Scientist: The target is a DUF4160 domain-containing protein from Chitinophagaceae: MPTLHLFEGIKVEVYSRDHLPPHVHVRYGGDEALLEIQSGAILAGHLPVSVLRKCRKWMKEDGITAWLLQNFYVLNPGLKK

The starting nanobody, numbered sequentially along its chain, is: QVQLQESGGGLVQAGGSLRLSCVASGRTDSNYVTVWFRQAPGKERKFVAAINTETTTYAESVKGRFTISRDNAKNTVHLQMNSLKPEDTAVYYCHSLFAAYAMAYWGKGTQVTVSS

Co-folded model of the target and the binder:
Amino acid sequence: MPTLHLFEGIKVEVYSRDHLPPHVHVRYGGDEALLEIQSGAILAGHLPVSVLRKCRKWMKEDGITAWLLQNFYVLNPGLKK
Amino acid sequence: QVQLQESGGGLVQAGGSLRLSCVASGRTDSNYVTVWFRQAPGKERKFVAAINTETTTYAESVKGRFTISRDNAKNTVHLQMNSLKPEDTAVYYCHSLFAAYAMAYWGKGTQVTVSS
Repeated sequence: MPTLHLFEGIKVEVYSRDHLPPHVHVRYGGDEALLEIQSGAILAGHLPVSVLRKCRKWMKEDGITAWLLQNFYVLNPGLKK
Repeated sequence: QVQLQESGGGLVQAGGSLRLSCVASGRTDSNYVTVWFRQAPGKERKFVAAINTETTTYAESVKGRFTISRDNAKNTVHLQMNSLKPEDTAVYYCHSLFAAYAMAYWGKGTQVTVSS
């Protein structure tokens, strides 16, 4: 699973053979959550509040959301309309 | 296995231009996303521009000045940087994610220094 970002012990990954809506897998210690790329909403799992805040802040940085969508759809081309 | 190599960095005066290249070698495919990030001393790595087969995207601070493009015949992605400013000074890294085996790679970086 390609890691797109690693910071402060937080791993942001994108998976092939995944599902909509477009999301990333975020791992911190033993915790994992699926975050929707465009909203930052938790689709599944759990992360500490401070980790969620850092991930959401990074995902909203200039250009990041669009880049994450590009990576999600390159790995999941069958999910594009 | 893929290796990415950046080139084209250097020292340039404000207002000048540079063209960066990111060359992929090894087991590549044509379905990939390449991104340029940059990192100024003591700062976090920041998005610059990205390209896949269909779309390009740019950070707001570089729109109109930088152009990302692909040369598929040479497995190369270019970043044309015009109207350079001192705040563009950074190490520029390329990163490519290749769909065929879901693997991503970083280049080693190339230094860009813009003097006033």

Colleague: All structures and binding changes here are computed predictions, unconfirmed by measurement.

Scientist: The first round swaps the binder's A to P at position 50, T to N at 57 and A to L at 99. With only those differences, would binding remain the same?

Colleague: No, it is predicted to fall sharply. In CDR2, P50 loses alanine's light touch on target W67 and Q70, N57 only grazes target A66, and T55 stops hydrogen bonding to target Q70. L99 in CDR3 still meets target V74. Proline may distort CDR2, but its effect isn't isolated. The starting design remains our template.

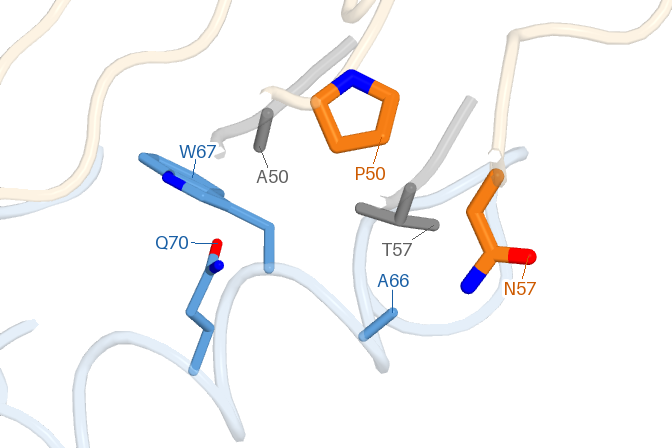
T to N at 57 and A to P at 50 near target A66, W67 and Q70, with old side chains gray, new ones orange and target residues blue. Dashes in these pictures mark polar contacts in a single prediction; a bond that most other predictions lack is treated as absent in the text.

Scientist: What happens to binding with M to Q at position 103?

Colleague: It likely stays put. Neither side chain at this CDR3 position holds a lasting contact with the target, and the swap isn't kept.

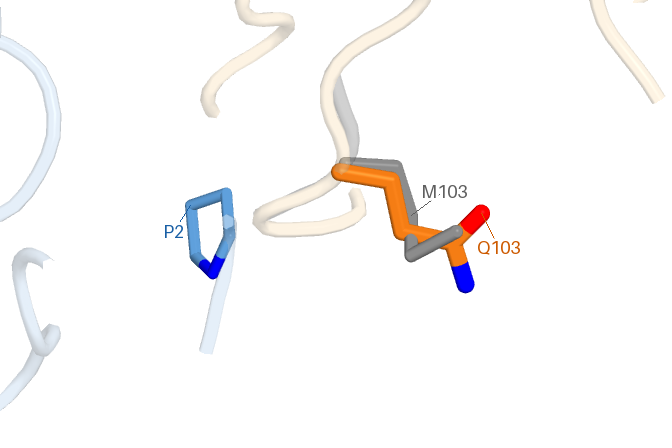
M to Q at 103, with target P2.

Scientist: What would you expect from V to I at position 35?

Colleague: Expect much weaker binding. V35 in CDR1 rests against target W67, and with isoleucine no reliable bound arrangement emerges. Isoleucine is only one carbon larger, so the space may be tight.

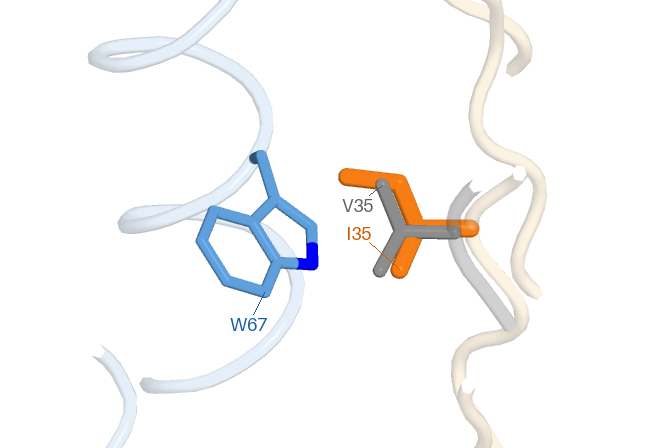
V to I at 35, beside target W67.

Scientist: Would binding hold steady with A to Y at position 50, T to Q at 57 and L to Y at 97?

Colleague: No, predicted binding drops steeply. L97 in CDR3 normally nestles among target P2, N71, V74 and L75, while binder A50 lies beside target W67. Tyrosine could crowd either site, but this variant can't be placed confidently enough to tell.

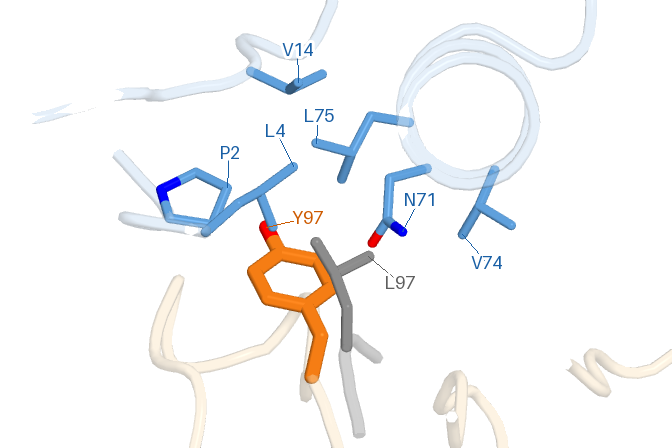
L to Y at 97, among target P2, N71, V74 and L75.

Scientist: What happens with T to N at position 55, T to I at 57 and H to V at 95?

Colleague: Binding likely goes far down. N55 keeps a hydrogen bond to target Q70 but loses the backbone one. The binder shifts: I57 lies against target I64 and W67, V95 in CDR3 brushes target M1 instead of T3, L4 and W67, and V35 leaves target W67. No single swap can be blamed.

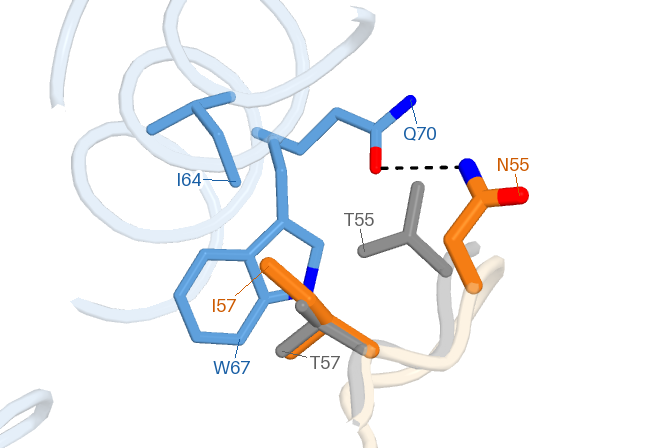
T to I at 57 and T to N at 55 near target I64, W67 and Q70, with the old binder laid onto the new pose.

Scientist: What would you expect from Y to R at position 32, L to Y at 97 and A to P at 102?

Colleague: Expect far weaker binding, with no dependable pose. Y32 in CDR1 and A102 in CDR3 only skim the target, whereas L97 is well embedded. Tyrosine at 97 is again a suspect, though the new charge or the rigid proline could also matter.

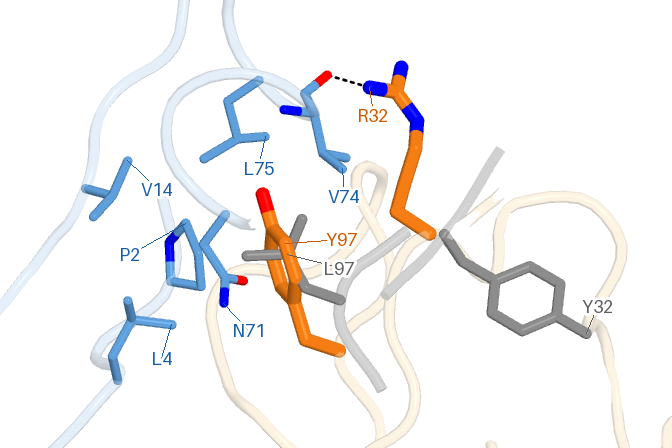
L to Y at 97 and Y to R at 32, near target P2, N71, V74 and L75.

Scientist: If V to N at position 33 were the only difference from the template, would binding remain the same?

Colleague: No, it would likely decrease greatly. V33 in CDR1 sits against Q70, N71 and V74 on the target's helix. Asparagine trades that packing for a hydrogen bond to target N71, while binder N52 and T55 lose contacts with target Q70. The polar bond apparently can't replace valine's nonpolar fit.

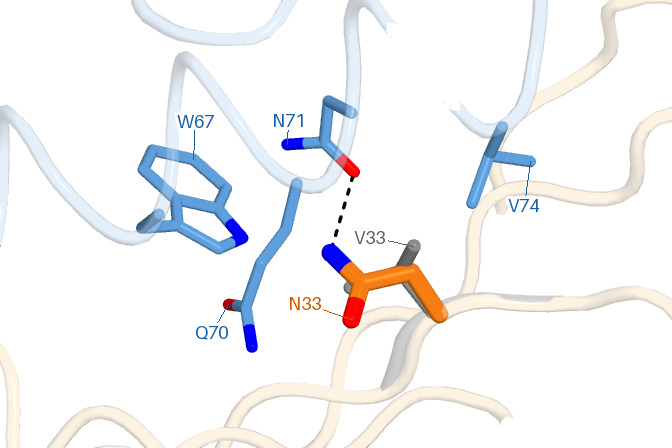
V to N at 33, facing target W67, Q70, N71 and V74.

Scientist: What happens in the variant with A to Y at position 102?

Colleague: Binding likely stays about level. Alanine just brushes target P2, S16 and L75. Tyrosine presses against these, reaches target M1 and Y15, and hydrogen bonds to the S16 backbone. The contacts don't explain why this brings no gain, and the template keeps alanine.

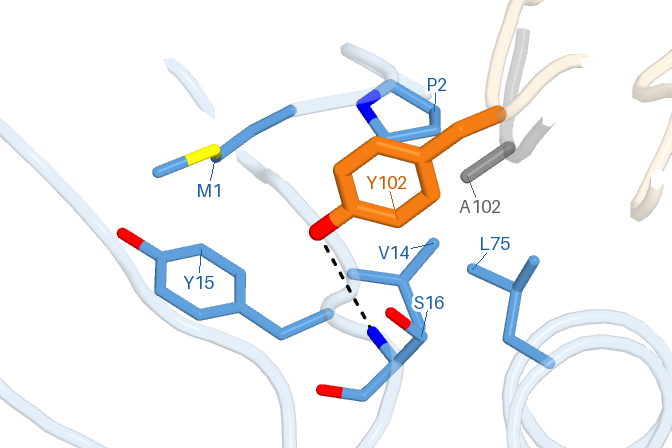
A to Y at 102, with target M1, P2, Y15, S16 and L75.

Scientist: What should I expect from Y to Q at position 101?

Colleague: Expect roughly unchanged binding. Although it lies in CDR3, this position doesn't steadily engage the target with either residue. The template stands.

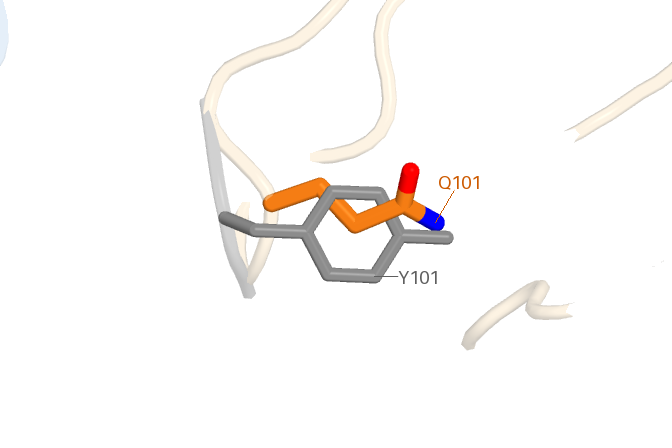
Y to Q at 101, with no target residue near enough to draw.

Scientist: Would binding stay the same with T to I at position 57 alone?

Colleague: No, it is predicted to increase. Threonine rests on target A66, and isoleucine extends that contact to W67 and Q70. Replacing a hydroxyl with more hydrocarbon plausibly covers this helix face better. The earlier round containing I57 therefore probably suffered from its other swaps, or from the combination. This becomes the template.

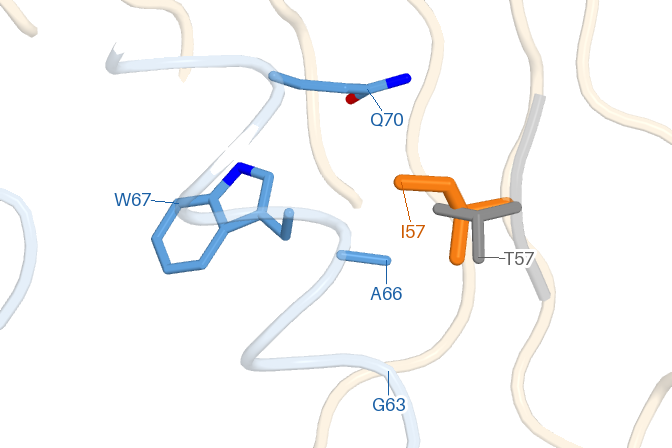
T to I at 57, against target G63, A66, W67 and Q70.

Scientist: What happens with T to N at position 53, T to D at 55 and A to V at 102?

Colleague: Binding likely changes little. Position 53 in CDR2 stays clear of the target. D55 keeps the backbone hydrogen bond to target Q70 but loses the other, while V102 settles against target M1, P2, S16 and L75. A gain and a loss might cancel. None is carried forward.

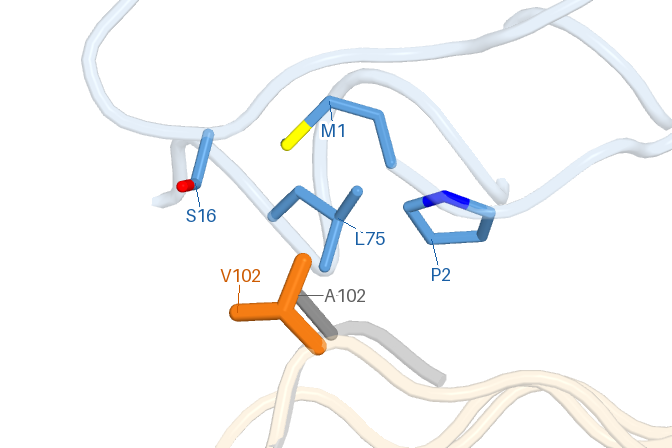
A to V at 102, beside target M1, P2, S16 and L75.

Scientist: What would you expect from V to E at position 33, T to S at 56 and L to M at 97?

Colleague: Expect much weaker binding. E33 gives up valine's packing and hydrogen bonds to target W67 and N71. M97 loses target N71 and V74, and S56 loses a faint touch on target Q70. The binder shifts, taking its V35 and F37 off target W67. Burying a charge at 33 may be costly, though that isn't isolated.

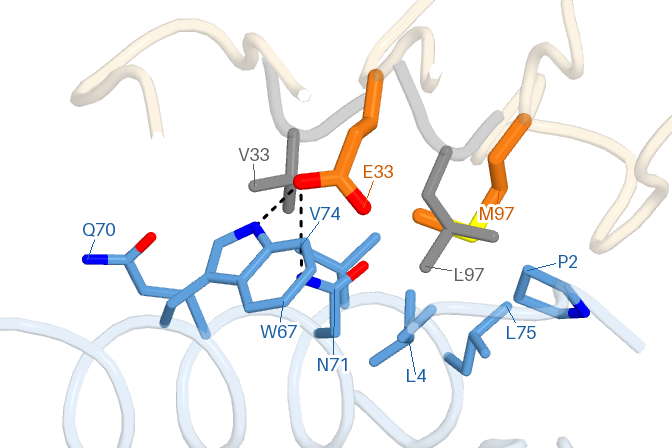
L to M at 97 and V to E at 33, near target P2, W67, N71, V74 and L75.

Scientist: Would binding be unchanged by A to K at position 50, I to Y at 57 and A to P at 102?

Colleague: No, a large decrease is predicted, and the binder finds no convincing placement. The template's A50 and I57 both lean on target W67, where a long charged lysine and a bulky ring may not fit. Proline could also bend CDR3.

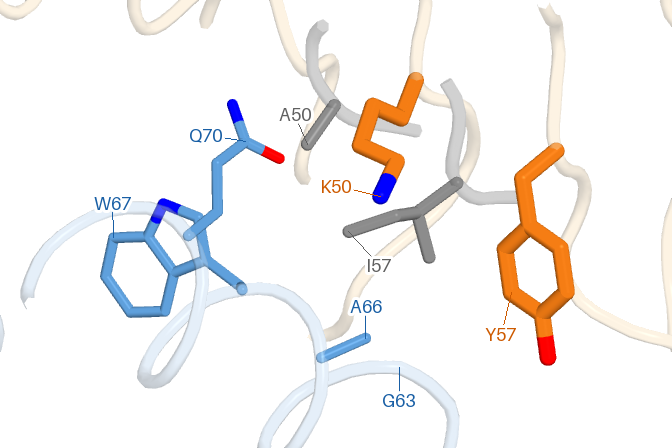
I to Y at 57 and A to K at 50, near target G63, A66, W67 and Q70.

Scientist: What happens with V to H at position 33, V to I at 35 and T to Y at 55?

Colleague: Binding likely plunges, leaving the pose uncertain. All three swaps enlarge residues facing the target's helix, and tyrosine replaces a hydrogen-bond partner of target Q70. I35 was already damaging alone, so it may be enough here.

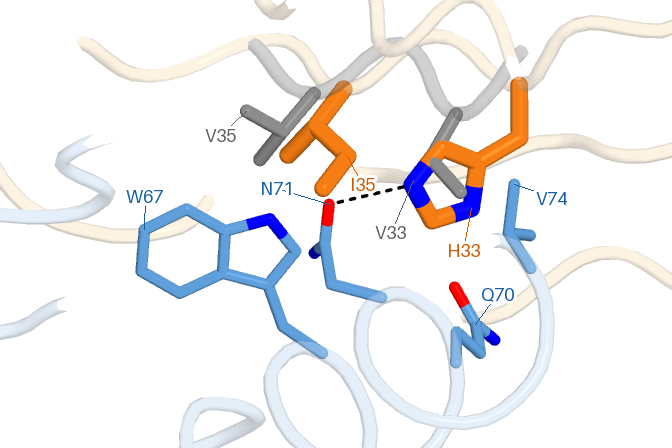
V to H at 33 and V to I at 35, with target W67, Q70, N71 and V74.

Scientist: What would you expect from A to P at position 59, A to V at 102 and M to Q at 103?

Colleague: Expect stronger binding, probably. Where the alanines made only glancing contact, P59 in CDR2 rests on target D62 and V102 fits against target P2, S16 and L75. Q103 still only grazes target P2, and binder H95 gains a hydrogen bond to the backbone of target T3. V102 and Q103 each appeared in neutral rounds, which hints at proline, but no variant isolates it. All three enter the template.

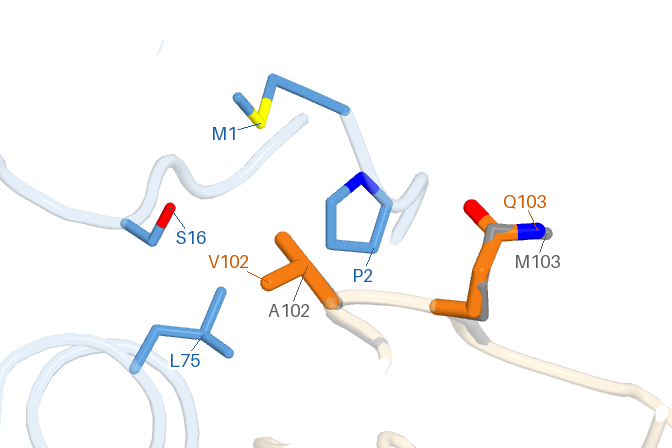
A to V at 102 and M to Q at 103, near target M1, P2, S16 and L75.

Scientist: If N to M at position 31 were the only change, would binding remain the same?

Colleague: No, it would likely fall a long way, with no trustworthy pose. N31 in CDR1 hardly reaches target V74, so the contacts don't explain the loss. Perhaps asparagine supports the loop's shape.

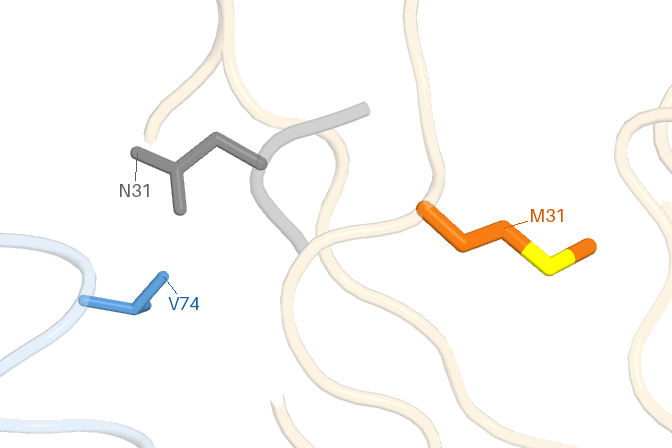
N to M at 31 near target V74, with the variant laid onto the earlier design's pose.

Scientist: What happens with V to N at position 33, E to G at 54 and V to N at 102?

Colleague: Binding likely goes down. N33 hydrogen bonds to target Q70 and N71 and retains some packing, but G54 loses the salt bridge to target K80, and N102 keeps only target P2. Binder T55 also loses a hydrogen bond to target Q70. The new polar bonds seem not to cover these losses.

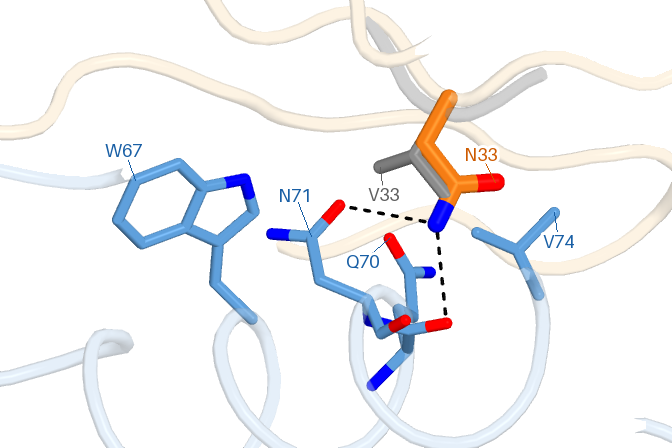
V to N at 33, beside target W67, Q70, N71 and V74.

Scientist: What would you expect from N to E at position 52, I to V at 57 and L to A at 97?

Colleague: Expect far weaker binding, without a credible pose. Alanine probably leaves a hollow where L97 met target P2, N71, V74 and L75. Valine trims the side chain covering the target's helix, and E52 puts a charge where asparagine lay against target Q70. Their effects can't be separated.

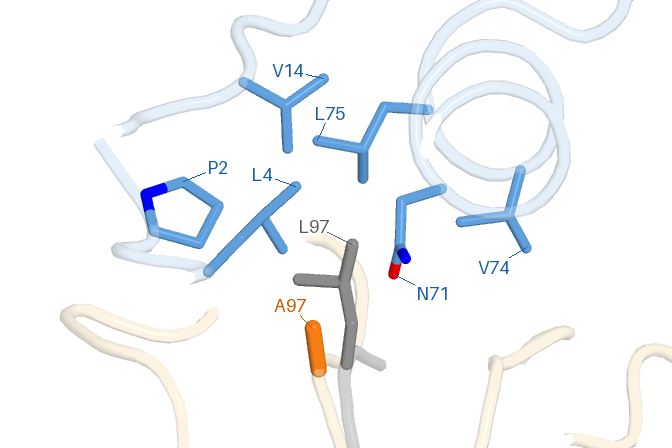
L to A at 97 among target P2, N71, V74 and L75, with the variant laid onto the earlier design's pose.

Scientist: Which design comes out best overall?

Colleague: The one with T to I at 57, A to P at 59, A to V at 102 and M to Q at 103. It has a confidently modelled interface and is predicted to bind far better than the start: QVQLQESGGGLVQAGGSLRLSCVASGRTDSNYVTVWFRQAPGKERKFVAAINTETTIYPESVKGRFTISRDNAKNTVHLQMNSLKPEDTAVYYCHSLFAAYVQAYWGKGTQVTVSS

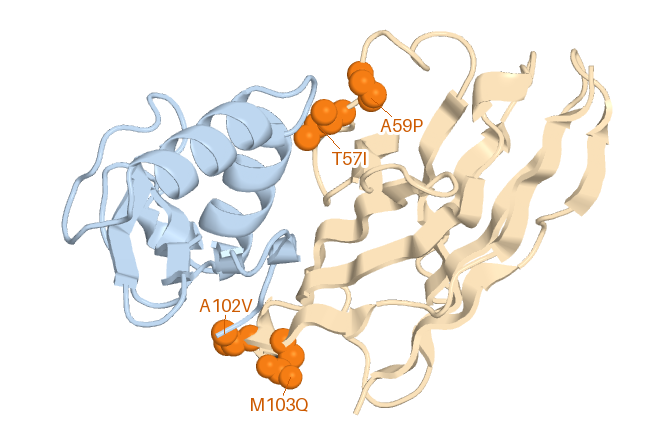
The final complex, with the target pale blue, the binder pale orange and side chains that differ from the start as orange spheres.

Scientist: So what does this target want from a binder?

Colleague: The predictions favor closely fitted nonpolar side chains along its helix. Binder V35, F37, F47 and A50 surround target W67, while binder V33 and L97 cover target N71 and V74. Isoleucine at 57 extends that surface and is the only swap shown to help alone. Proline at 59 and valine at 102, against the target's loops, are favored as part of a set with Q103.

Around that core, the best design keeps hydrogen bonds from binder T55 to target Q70, and salt bridges from binder K46 and E54 to target E61 and K80, respectively. Binder positions 101 and 103 tolerate glutamine. The predictions argue against polar residues at 33, extra bulk at 35 and methionine at 31, and, from combined swaps only, against enlarging A50 or replacing L97.